# Mutational Analysis of a Nanobody Against UPF0235 Protein H7Z11_02255

The target is the UPF0235 protein H7Z11_02255 from Leptolyngbyaceae.

Target sequence: MSILSVKVKPNARQQAMLYEDDGSLTVQLKASPVDGKANQELIQLLAEAFDVPKASVRIKTGSASKLKRIEIDR

Starting nanobody, numbered sequentially along the chain: QVQLQESGGGLVQAGGSLRLSCAASGYKYSFLRMGWYRQAPGKEREFVAAIALGGRTNYADSVKGRFTISRDNAKNTVYLQMNSLKPEDTAVYYCAARDVGEDYRDYWGQGTQVTVSS

In silico complex, binder last:
Amino acid sequence: MSILSVKVKPNARQQAMLYEDDGSLTVQLKASPVDGKANQELIQLLAEAFDVPKASVRIKTGSASKLKRIEIDR
Amino acid sequence: QVQLQESGGGLVQAGGSLRLSCAASGYKYSFLRMGWYRQAPGKEREFVAAIALGGRTNYADSVKGRFTISRDNAKNTVYLQMNSLKPEDTAVYYCAARDVGEDYRDYWGQGTQVTVSS
Repeated sequence: MSILSVKVKPNARQQAMLYEDDGSLTVQLKASPVDGKANQELIQLLAEAFDVPKASVRIKTGSASKLKRIEIDR
Repeated sequence: QVQLQESGGGLVQAGGSLRLSCAASGYKYSFLRMGWYRQAPGKEREFVAAIALGGRTNYADSVKGRFTISRDNAKNTVYLQMNSLKPEDTAVYYCAARDVGEDYRDYWGQGTQVTVSS
């Protein structure tokens, strides 16, 4: 189990990920933050990046915030 | 424009080692996957190794236990440590990268020659 610090940028023109020097991840999402759509897109991208099922990716804190703590079961 | 540049190729005797590097420029984000392919003259390009942004690695059976892939996400750089080299490893080695997103693109380097003499 890993905990990852993620900064989310919703409403972006393109999806992107950037690993920062401090080990945190910045993620651009196309979805708006409304009705959990950005959170759903985030979970999908992280699952792809870490090669795990979506169920293994959970938002632990910051569900309504751009700064999130993400749990990833490996 | 995104460019992948390989380095570290050369001539080495069988049993020797080489370390390949591939640095990306012109792309400010991290790639979803980076990896290595190789092509010997008259043969199809074949998969060698890949590493995902999250760190999971995959290897062709022919190189398992001898080659190690790693990446530096902050530098958008991937490495291939090649040990116990055999003449059959002789090929042009190409760096490849895939970006994030539904309209993803694959990028390829120009290749670096690895020649393993007996």

All structures and binding effects described here are computational predictions, and none has been measured.

## Step 1. Ser30Phe

Following Ser30Phe in the binder's CDR1, the complex is predicted to be much less stable. Ser30 makes a backbone-to-backbone hydrogen bond with target Met17 and also bonds to the backbone of target Tyr19. With phenylalanine, no reliable binding mode emerges, perhaps because the ring crowds this close approach to the target strand. The starting design is kept.

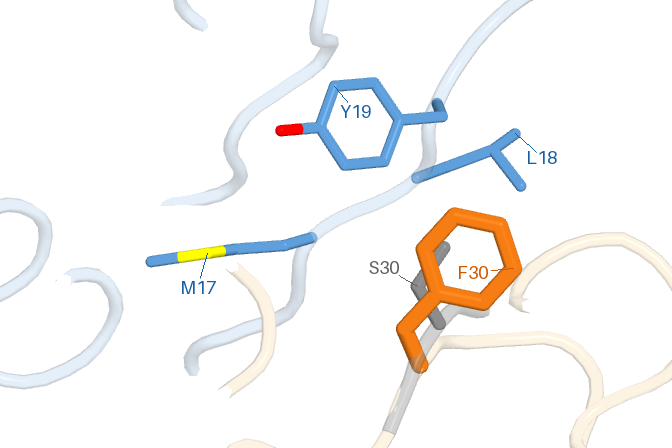
Ser30Phe near target Met17, Leu18 and Tyr19, with the old side chain gray, the new one orange and target residues blue. These views use one predicted model apiece and draw its polar contacts as dashes; some don't hold up in repeat predictions, and the text doesn't count them.

## Step 2. Gly54Lys

The predicted grip of the Gly54Lys variant loosens sharply. Gly54, in CDR2, uses its backbone to hydrogen-bond with target Ala49 and Arg74, whereas the variant has no dependable placement. A long cationic side chain probably fits poorly beside that arginine, and glycine stays.

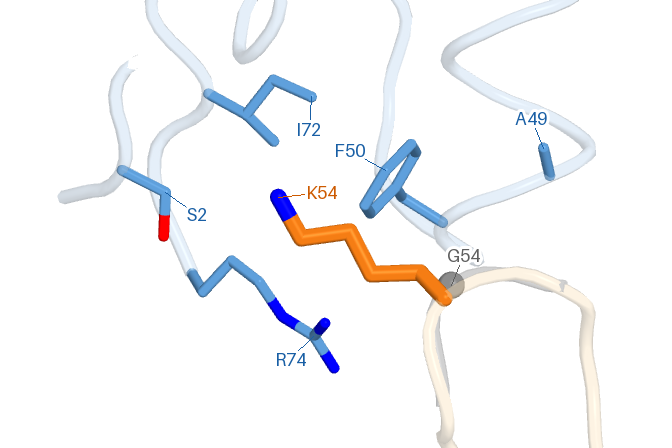
Gly54Lys, laid onto the earlier design's pose, near target Ala49, Phe50 and Arg74.

## Step 3. Tyr29Ala, Ser30Leu, Ala52Leu and Arg56Lys

Compared with the best design so far, the variant carrying Tyr29Ala, Ser30Leu, Ala52Leu and Arg56Lys is predicted to bind more weakly. In CDR1, Tyr29 rests against target Ala16 and Gln28 and hydrogen-bonds to the latter, while alanine only grazes the strand. Leu30 keeps the backbone bond to target Met17 and adds packing, but loses the bond to Tyr19. In CDR2, Leu52 and Lys56 both contact target Asp51, the lysine through a salt bridge. These gains apparently fail to offset the losses, and the set is dropped.

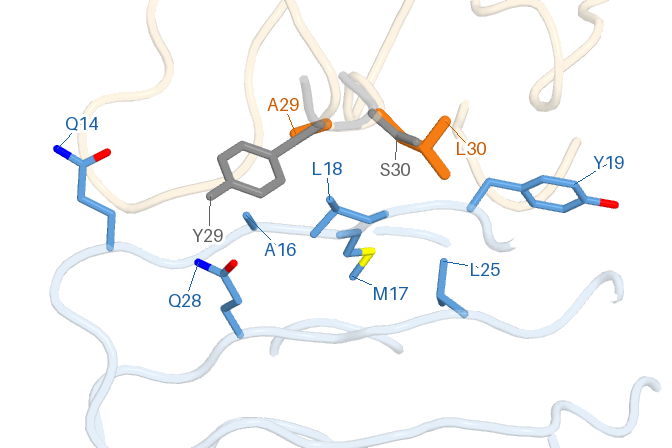
Ser30Leu and Tyr29Ala near target Ala16, Met17, Leu18, Tyr19 and Gln28.

## Step 4. Leu53Met, Val100Glu, Gly101Ser and Glu102Ser

In this binder, Leu53Met, Val100Glu, Gly101Ser and Glu102Ser together greatly reduce predicted binding. Originally, Leu53 in CDR2 lies against target Met17, Tyr19 and Ala49. In CDR3, Val100 covers target Gln15 through Met17, and Glu102 pairs with target Lys30. The variant cannot be positioned with confidence and is discarded. A charge in place of the nonpolar valine is one plausible cause.

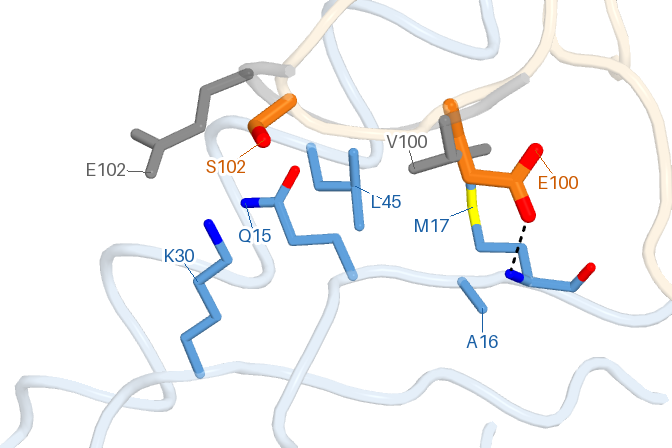
Val100Glu and Glu102Ser near target Gln15, Ala16, Met17, Lys30 and Leu45.

## Step 5. Tyr29His and Leu53Ala

The Tyr29His and Leu53Ala pair markedly decreases the binder's predicted affinity. His29 still meets target Ala16 but no longer engages Gln28. Ala53 makes backbone hydrogen bonds with target Tyr19 and Ala49 in place of the leucine's packing. The lost side-chain contact seems to outweigh the new polar interactions, and neither mutation is kept.

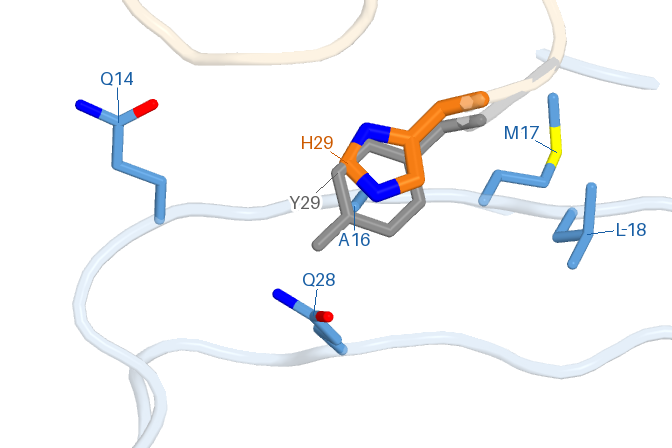
Tyr29His near target Ala16, Met17, Leu18 and Gln28.

## Step 6. Arg33Asp

With Arg33Asp in CDR1, the predicted outcome is a steep decline in binding. Arg33 forms a salt bridge with target Asp51, and reversing its charge leaves no credible model of the complex. Repulsion from target Asp51 and nearby Glu48 is a likely explanation. Arginine is retained.

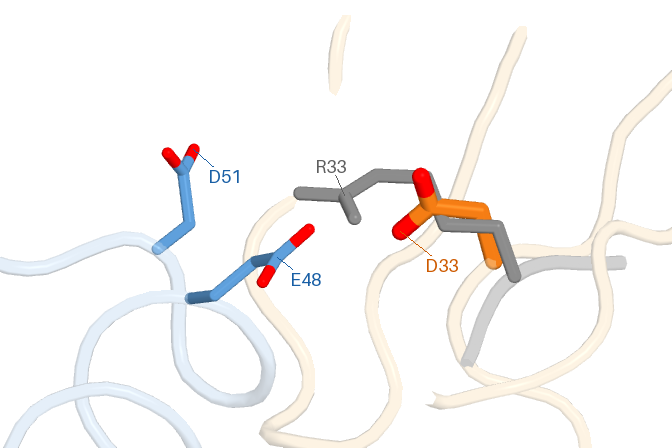
Arg33Asp near target Glu48 and Asp51.

## Step 7. Leu53Gln and Val100Thr

Following Leu53Gln and Val100Thr, the modelled complex is far less stable. Both original side chains lie against target Met17, and both replacements bring polar groups to this greasy patch. No trustworthy pose results, which suggests a need for nonpolar contact at one or both positions. The pair is rejected.

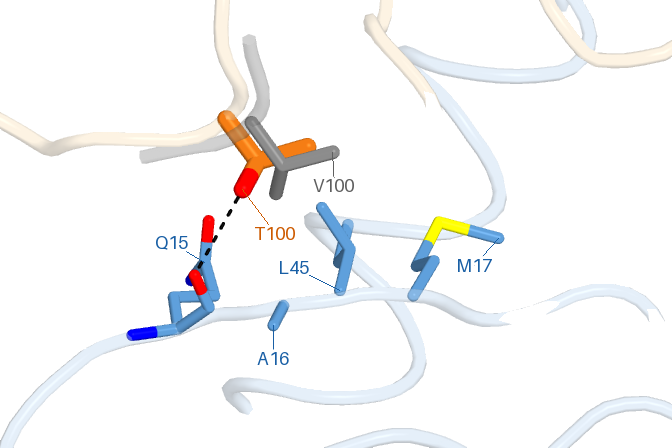
Val100Thr near target Gln15, Ala16, Met17 and Leu45.

## Step 8. Lys28Leu, Ser30Arg, Arg33His and Leu53Tyr

With Lys28Leu, Ser30Arg, Arg33His and Leu53Tyr, the predicted grip loosens greatly. Lys28 merely brushes target Leu18, but the other mutations alter residues that hold target Met17, Tyr19 and Asp51. Extra bulk at positions 30 and 53 may contribute, although without a convincing pose the cause stays open. None is carried forward.

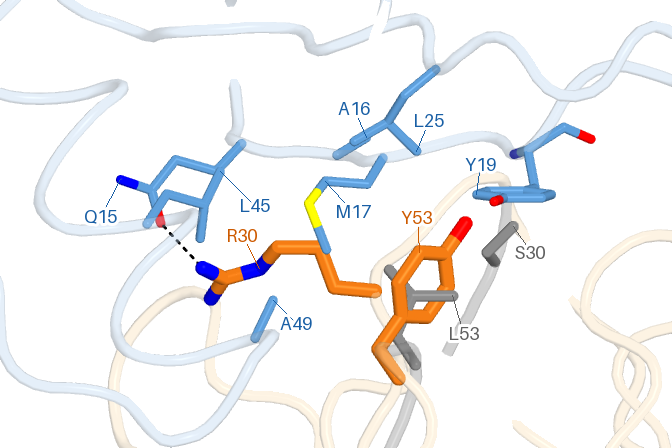
Leu53Tyr and Ser30Arg near target Met17, Tyr19, Leu25 and Ala49.

## Step 9. Tyr29Phe and Ser30Ala

The Tyr29Phe and Ser30Ala variant is expected to bind more weakly than the best design so far. Each mutation removes a hydroxyl. Phe29 keeps contact with target Ala16 but loses Gln28, and Ala30 keeps the backbone bond with target Met17 but loses the bond to Tyr19. At least one hydroxyl therefore appears useful, and both remain.

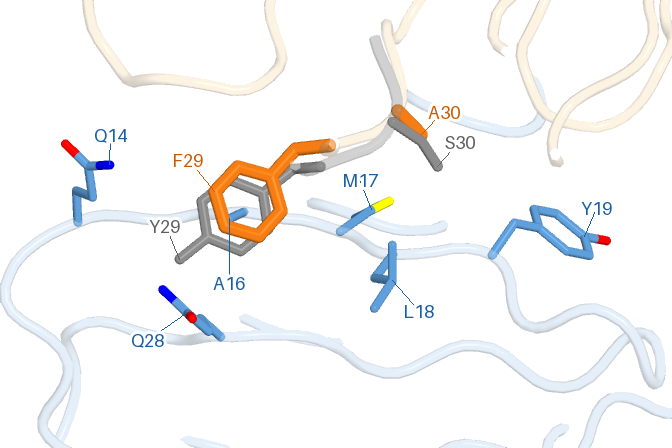
Tyr29Phe and Ser30Ala near target Ala16, Met17, Tyr19 and Gln28.

## Step 10. Tyr29Pro, Arg33Tyr, Ala52Leu and Val100Ile

In this binder, Tyr29Pro, Arg33Tyr, Ala52Leu and Val100Ile leave predicted binding about the same. Pro29 touches only target Ala16, Tyr33 makes no lasting contact, and Ile100 stays on target Ala16 and Met17. Meanwhile, Leu52 settles against target Asp51, and the binder's Arg56 and Asp103 gain salt bridges with target Asp51 and Lys30, respectively. Such gains may compensate, implying that neither Tyr29 nor Arg33 is indispensable. The starting design remains the best so far.

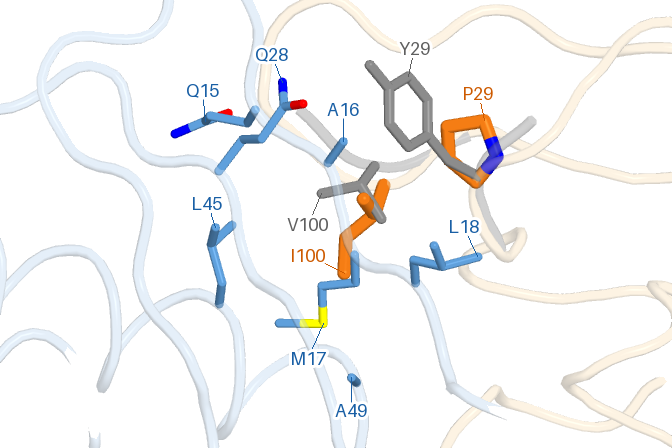
Val100Ile and Tyr29Pro near target Ala16, Met17, Gln28 and Leu45.

## Step 11. Ser30Tyr

The Ser30Tyr change strongly decreases predicted affinity. As with phenylalanine, no secure pose replaces the serine's arrangement against target Met17 and Tyr19. The ring appears too large for the site whether or not it carries a hydroxyl, and serine is kept.

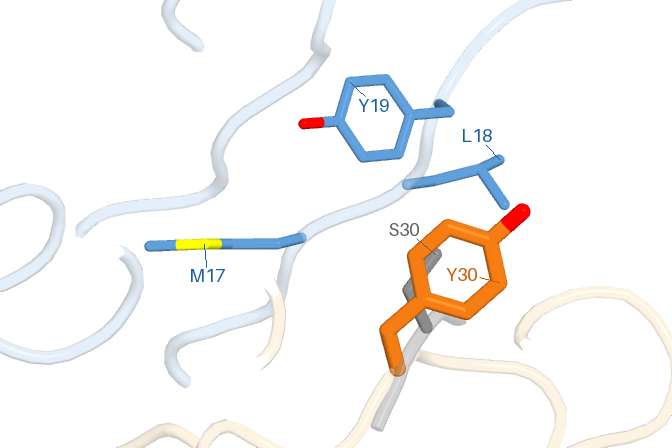
Ser30Tyr near target Met17, Leu18 and Tyr19.

## Step 12. Arg56Ser

With Arg56Ser in CDR2, the predicted outcome is an improvement in binding. The arginine only leans on target Asp51, whereas serine also hydrogen-bonds to it. Elsewhere, binder Asp103 gains a salt bridge with target Lys30. A short donor may suit the aspartate better, and it removes a positive charge near target Arg74. This variant becomes the best design so far.

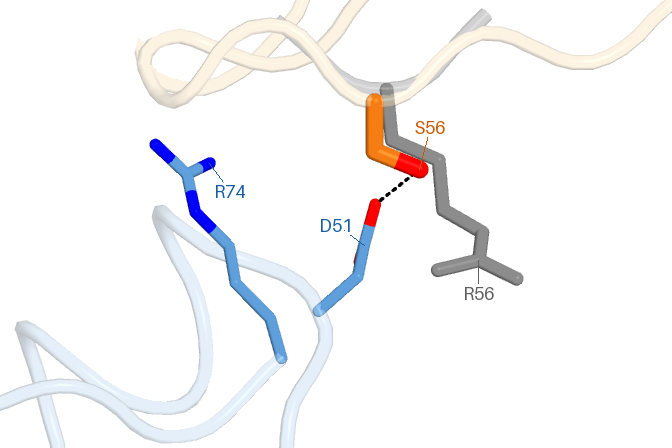
Arg56Ser near target Asp51 and Arg74.

## Step 13. Ser30Asn, Val100Phe, Tyr104Gly and Arg105Lys

Following Ser30Asn, Val100Phe, Tyr104Gly and Arg105Lys, the complex is predicted to be more stable. Asn30 preserves the bonds to target Met17 and Tyr19 and adds contact with Leu18. Phe100 still covers target Gln15 through Met17 and reaches Ala49 on the helix in place of Leu45. Positions 104 and 105 in CDR3 make no persistent contact before or after.

Binder Leu53 loses target Ala49, and binder Glu102 loses its bonds to target Gln15 and Lys30. The added packing plausibly outweighs these losses, though no single mutation can be credited. All four are carried forward.

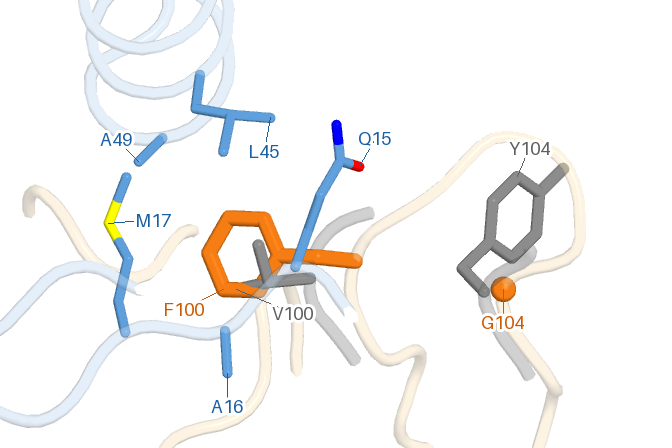
Val100Phe and Tyr104Gly, with target Gln15, Ala16, Met17, Leu45 and Ala49.

## Step 14. Tyr29Lys, Leu53Val, Phe100Ile and Gly101Arg

With Tyr29Lys, Leu53Val, Phe100Ile and Gly101Arg, the computed grip loosens drastically. The binder adopts a different pose. Lys29 moves to target Arg74, Val53 to Leu25, Ala49 and Phe50, and Ile100 to a patch including Ile3, Leu4 and Ile72. Arg101 hardly reaches the target, whereas the glycine's backbone bonds to target Gln15. The new contacts appear to be a poor substitute, and the set is abandoned.

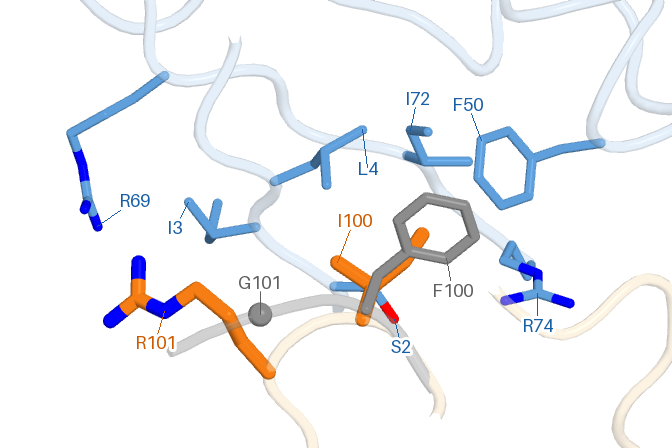
Phe100Ile and Gly101Arg, with the old binder laid onto the new pose, near target Ile3, Leu4, Phe50 and Ile72.

## Step 15. Tyr29Thr and Leu32Met

The Tyr29Thr and Leu32Met variant is predicted to bind much more weakly than the best design so far. Thr29 retains target Ala16 but not Gln28. Met32, in CDR1, meets target Glu48 and Ala49 just as leucine does, while binder Phe100 loses Ala49. These losses may add up, though their shares cannot be separated. Both mutations are dropped.

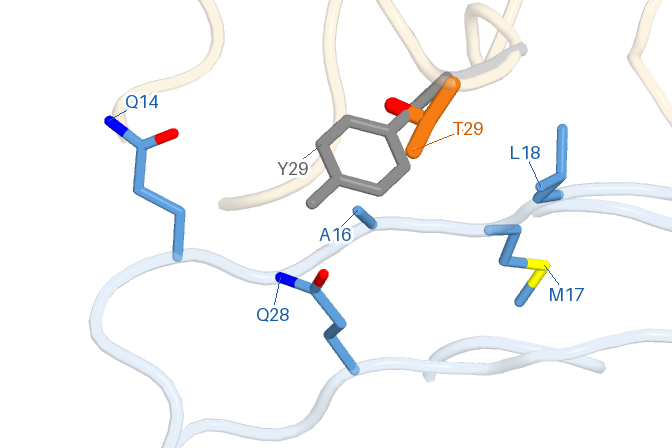
Tyr29Thr near target Ala16, Met17, Leu18 and Gln28.

## Step 16. Tyr29Lys

In this binder, Tyr29Lys alone reduces predicted binding. Lysine keeps the contact with target Ala16 and a hydrogen bond to Gln28, but no longer packs against the glutamine. The hydrogen bond alone thus seems unable to replace the broad ring, and tyrosine stays.

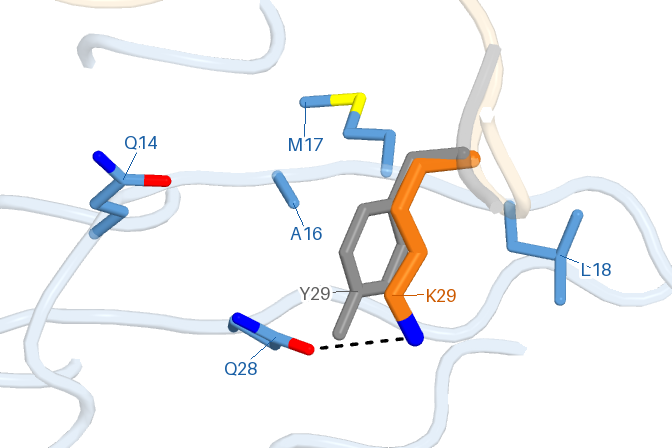
Tyr29Lys near target Ala16, Met17, Leu18 and Gln28.

## Step 17. Arg33Tyr, Leu53Phe, Gly54Ser and Ser56Ala

Together, Arg33Tyr, Leu53Phe, Gly54Ser and Ser56Ala severely decrease predicted affinity. They remove the side chains that bond to target Asp51, enlarge the residue against target Met17 and Tyr19, and add a side chain at the close approach to target Ala49. No pose is well supported, and the set is rejected. Since Arg33Tyr is tolerated in step 10, the CDR2 mutations or the combination may be responsible.

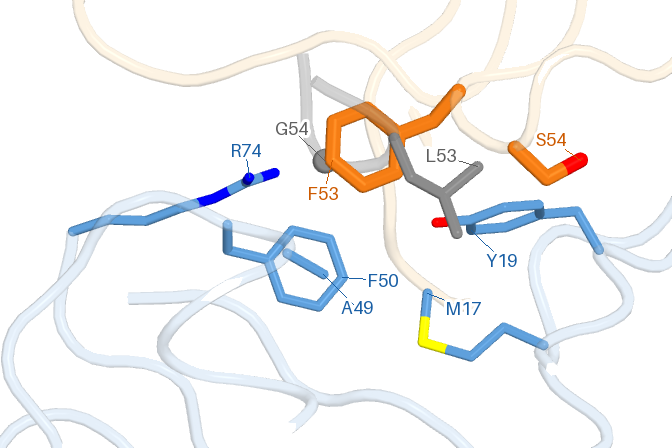
Leu53Phe and Gly54Ser near target Met17, Tyr19, Ala49 and Arg74.

## Step 18. Tyr29Gln and Phe100Leu

With Tyr29Gln and Phe100Leu, the predicted outcome is a large decline in binding. Gln29 loses target Gln28, and Leu100 stays on target Gln15 through Met17 but falls short of Ala49. Binder Leu53 regains that alanine, apparently without making up for the missing rings. Both aromatic residues are retained.

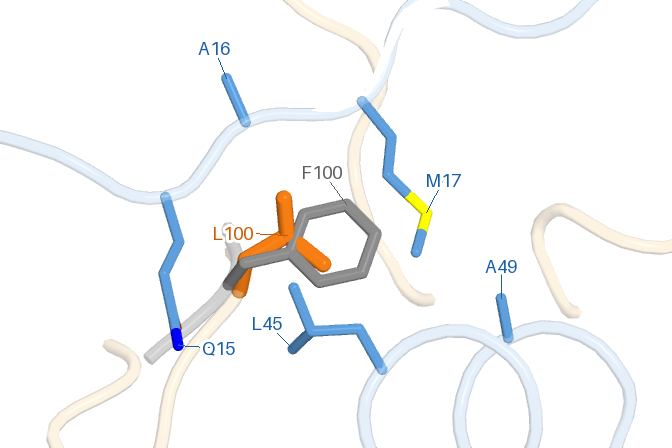
Phe100Leu near target Gln15, Ala16, Met17, Leu45 and Ala49.

## Step 19. Asp99Glu and Gly101Pro

Following Asp99Glu and Gly101Pro in CDR3, the modelled complex is more stable. Glu99 grazes target Gln14, where aspartate has no stable contact. Pro101 gives up the backbone bond to target Gln15 and lightly touches Gln15, Leu45 and Glu48. Binder Arg33 now bonds to the backbone of target Glu48, and the backbone of binder Glu102 also bonds to that residue, although this brings like charges close. The direct contacts explain little, but proline may stiffen the loop in a useful shape. Both mutations are kept.

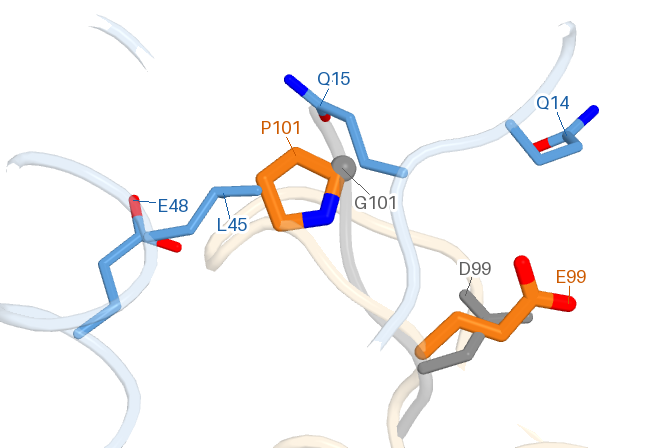
Gly101Pro and Asp99Glu near target Gln14, Gln15, Leu45 and Glu48.

## The Final Design and What the Target Favors

The best design overall carries Ser30Asn, Arg56Ser, Asp99Glu, Val100Phe, Gly101Pro, Tyr104Gly and Arg105Lys. It is predicted to bind far better than the starting nanobody, with a confidently modelled interface.

Final sequence: QVQLQESGGGLVQAGGSLRLSCAASGYKYNFLRMGWYRQAPGKEREFVAAIALGGSTNYADSVKGRFTISRDNAKNTVYLQMNSLKPEDTAVYYCAAREFPEDGKDYWGQGTQVTVSS

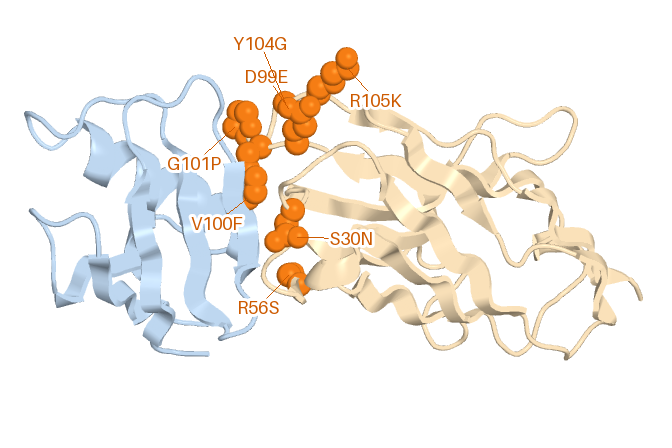
The final complex, with the target pale blue, the binder pale orange and side chains that differ from the start as orange spheres.

The predictions favor a binder that spans the target's Ala16 to Tyr19 strand and the helix end at Glu48 and Ala49. Along the strand, they favor tyrosine at binder position 29, which both packs and bonds with target Gln28. Position 30 suits a compact polar residue, serine or asparagine, that bonds to the target backbone. Nonpolar contact comes from Leu32 against the helix, Leu53 against target Met17 and Tyr19, and Phe100 between strand and helix.

Around target Asp51, the predictions favor Arg33 and a short hydrogen-bond donor at position 56, with Gly54 allowing close backbone contact. Glu99 and Pro101 are favored as a pair.

The clearest features to avoid are aromatic rings at position 30, a negative charge at 33 and lysine at 54. Polar replacements at 53 and 100 also appear unfavorable, although that evidence comes only from combined mutations.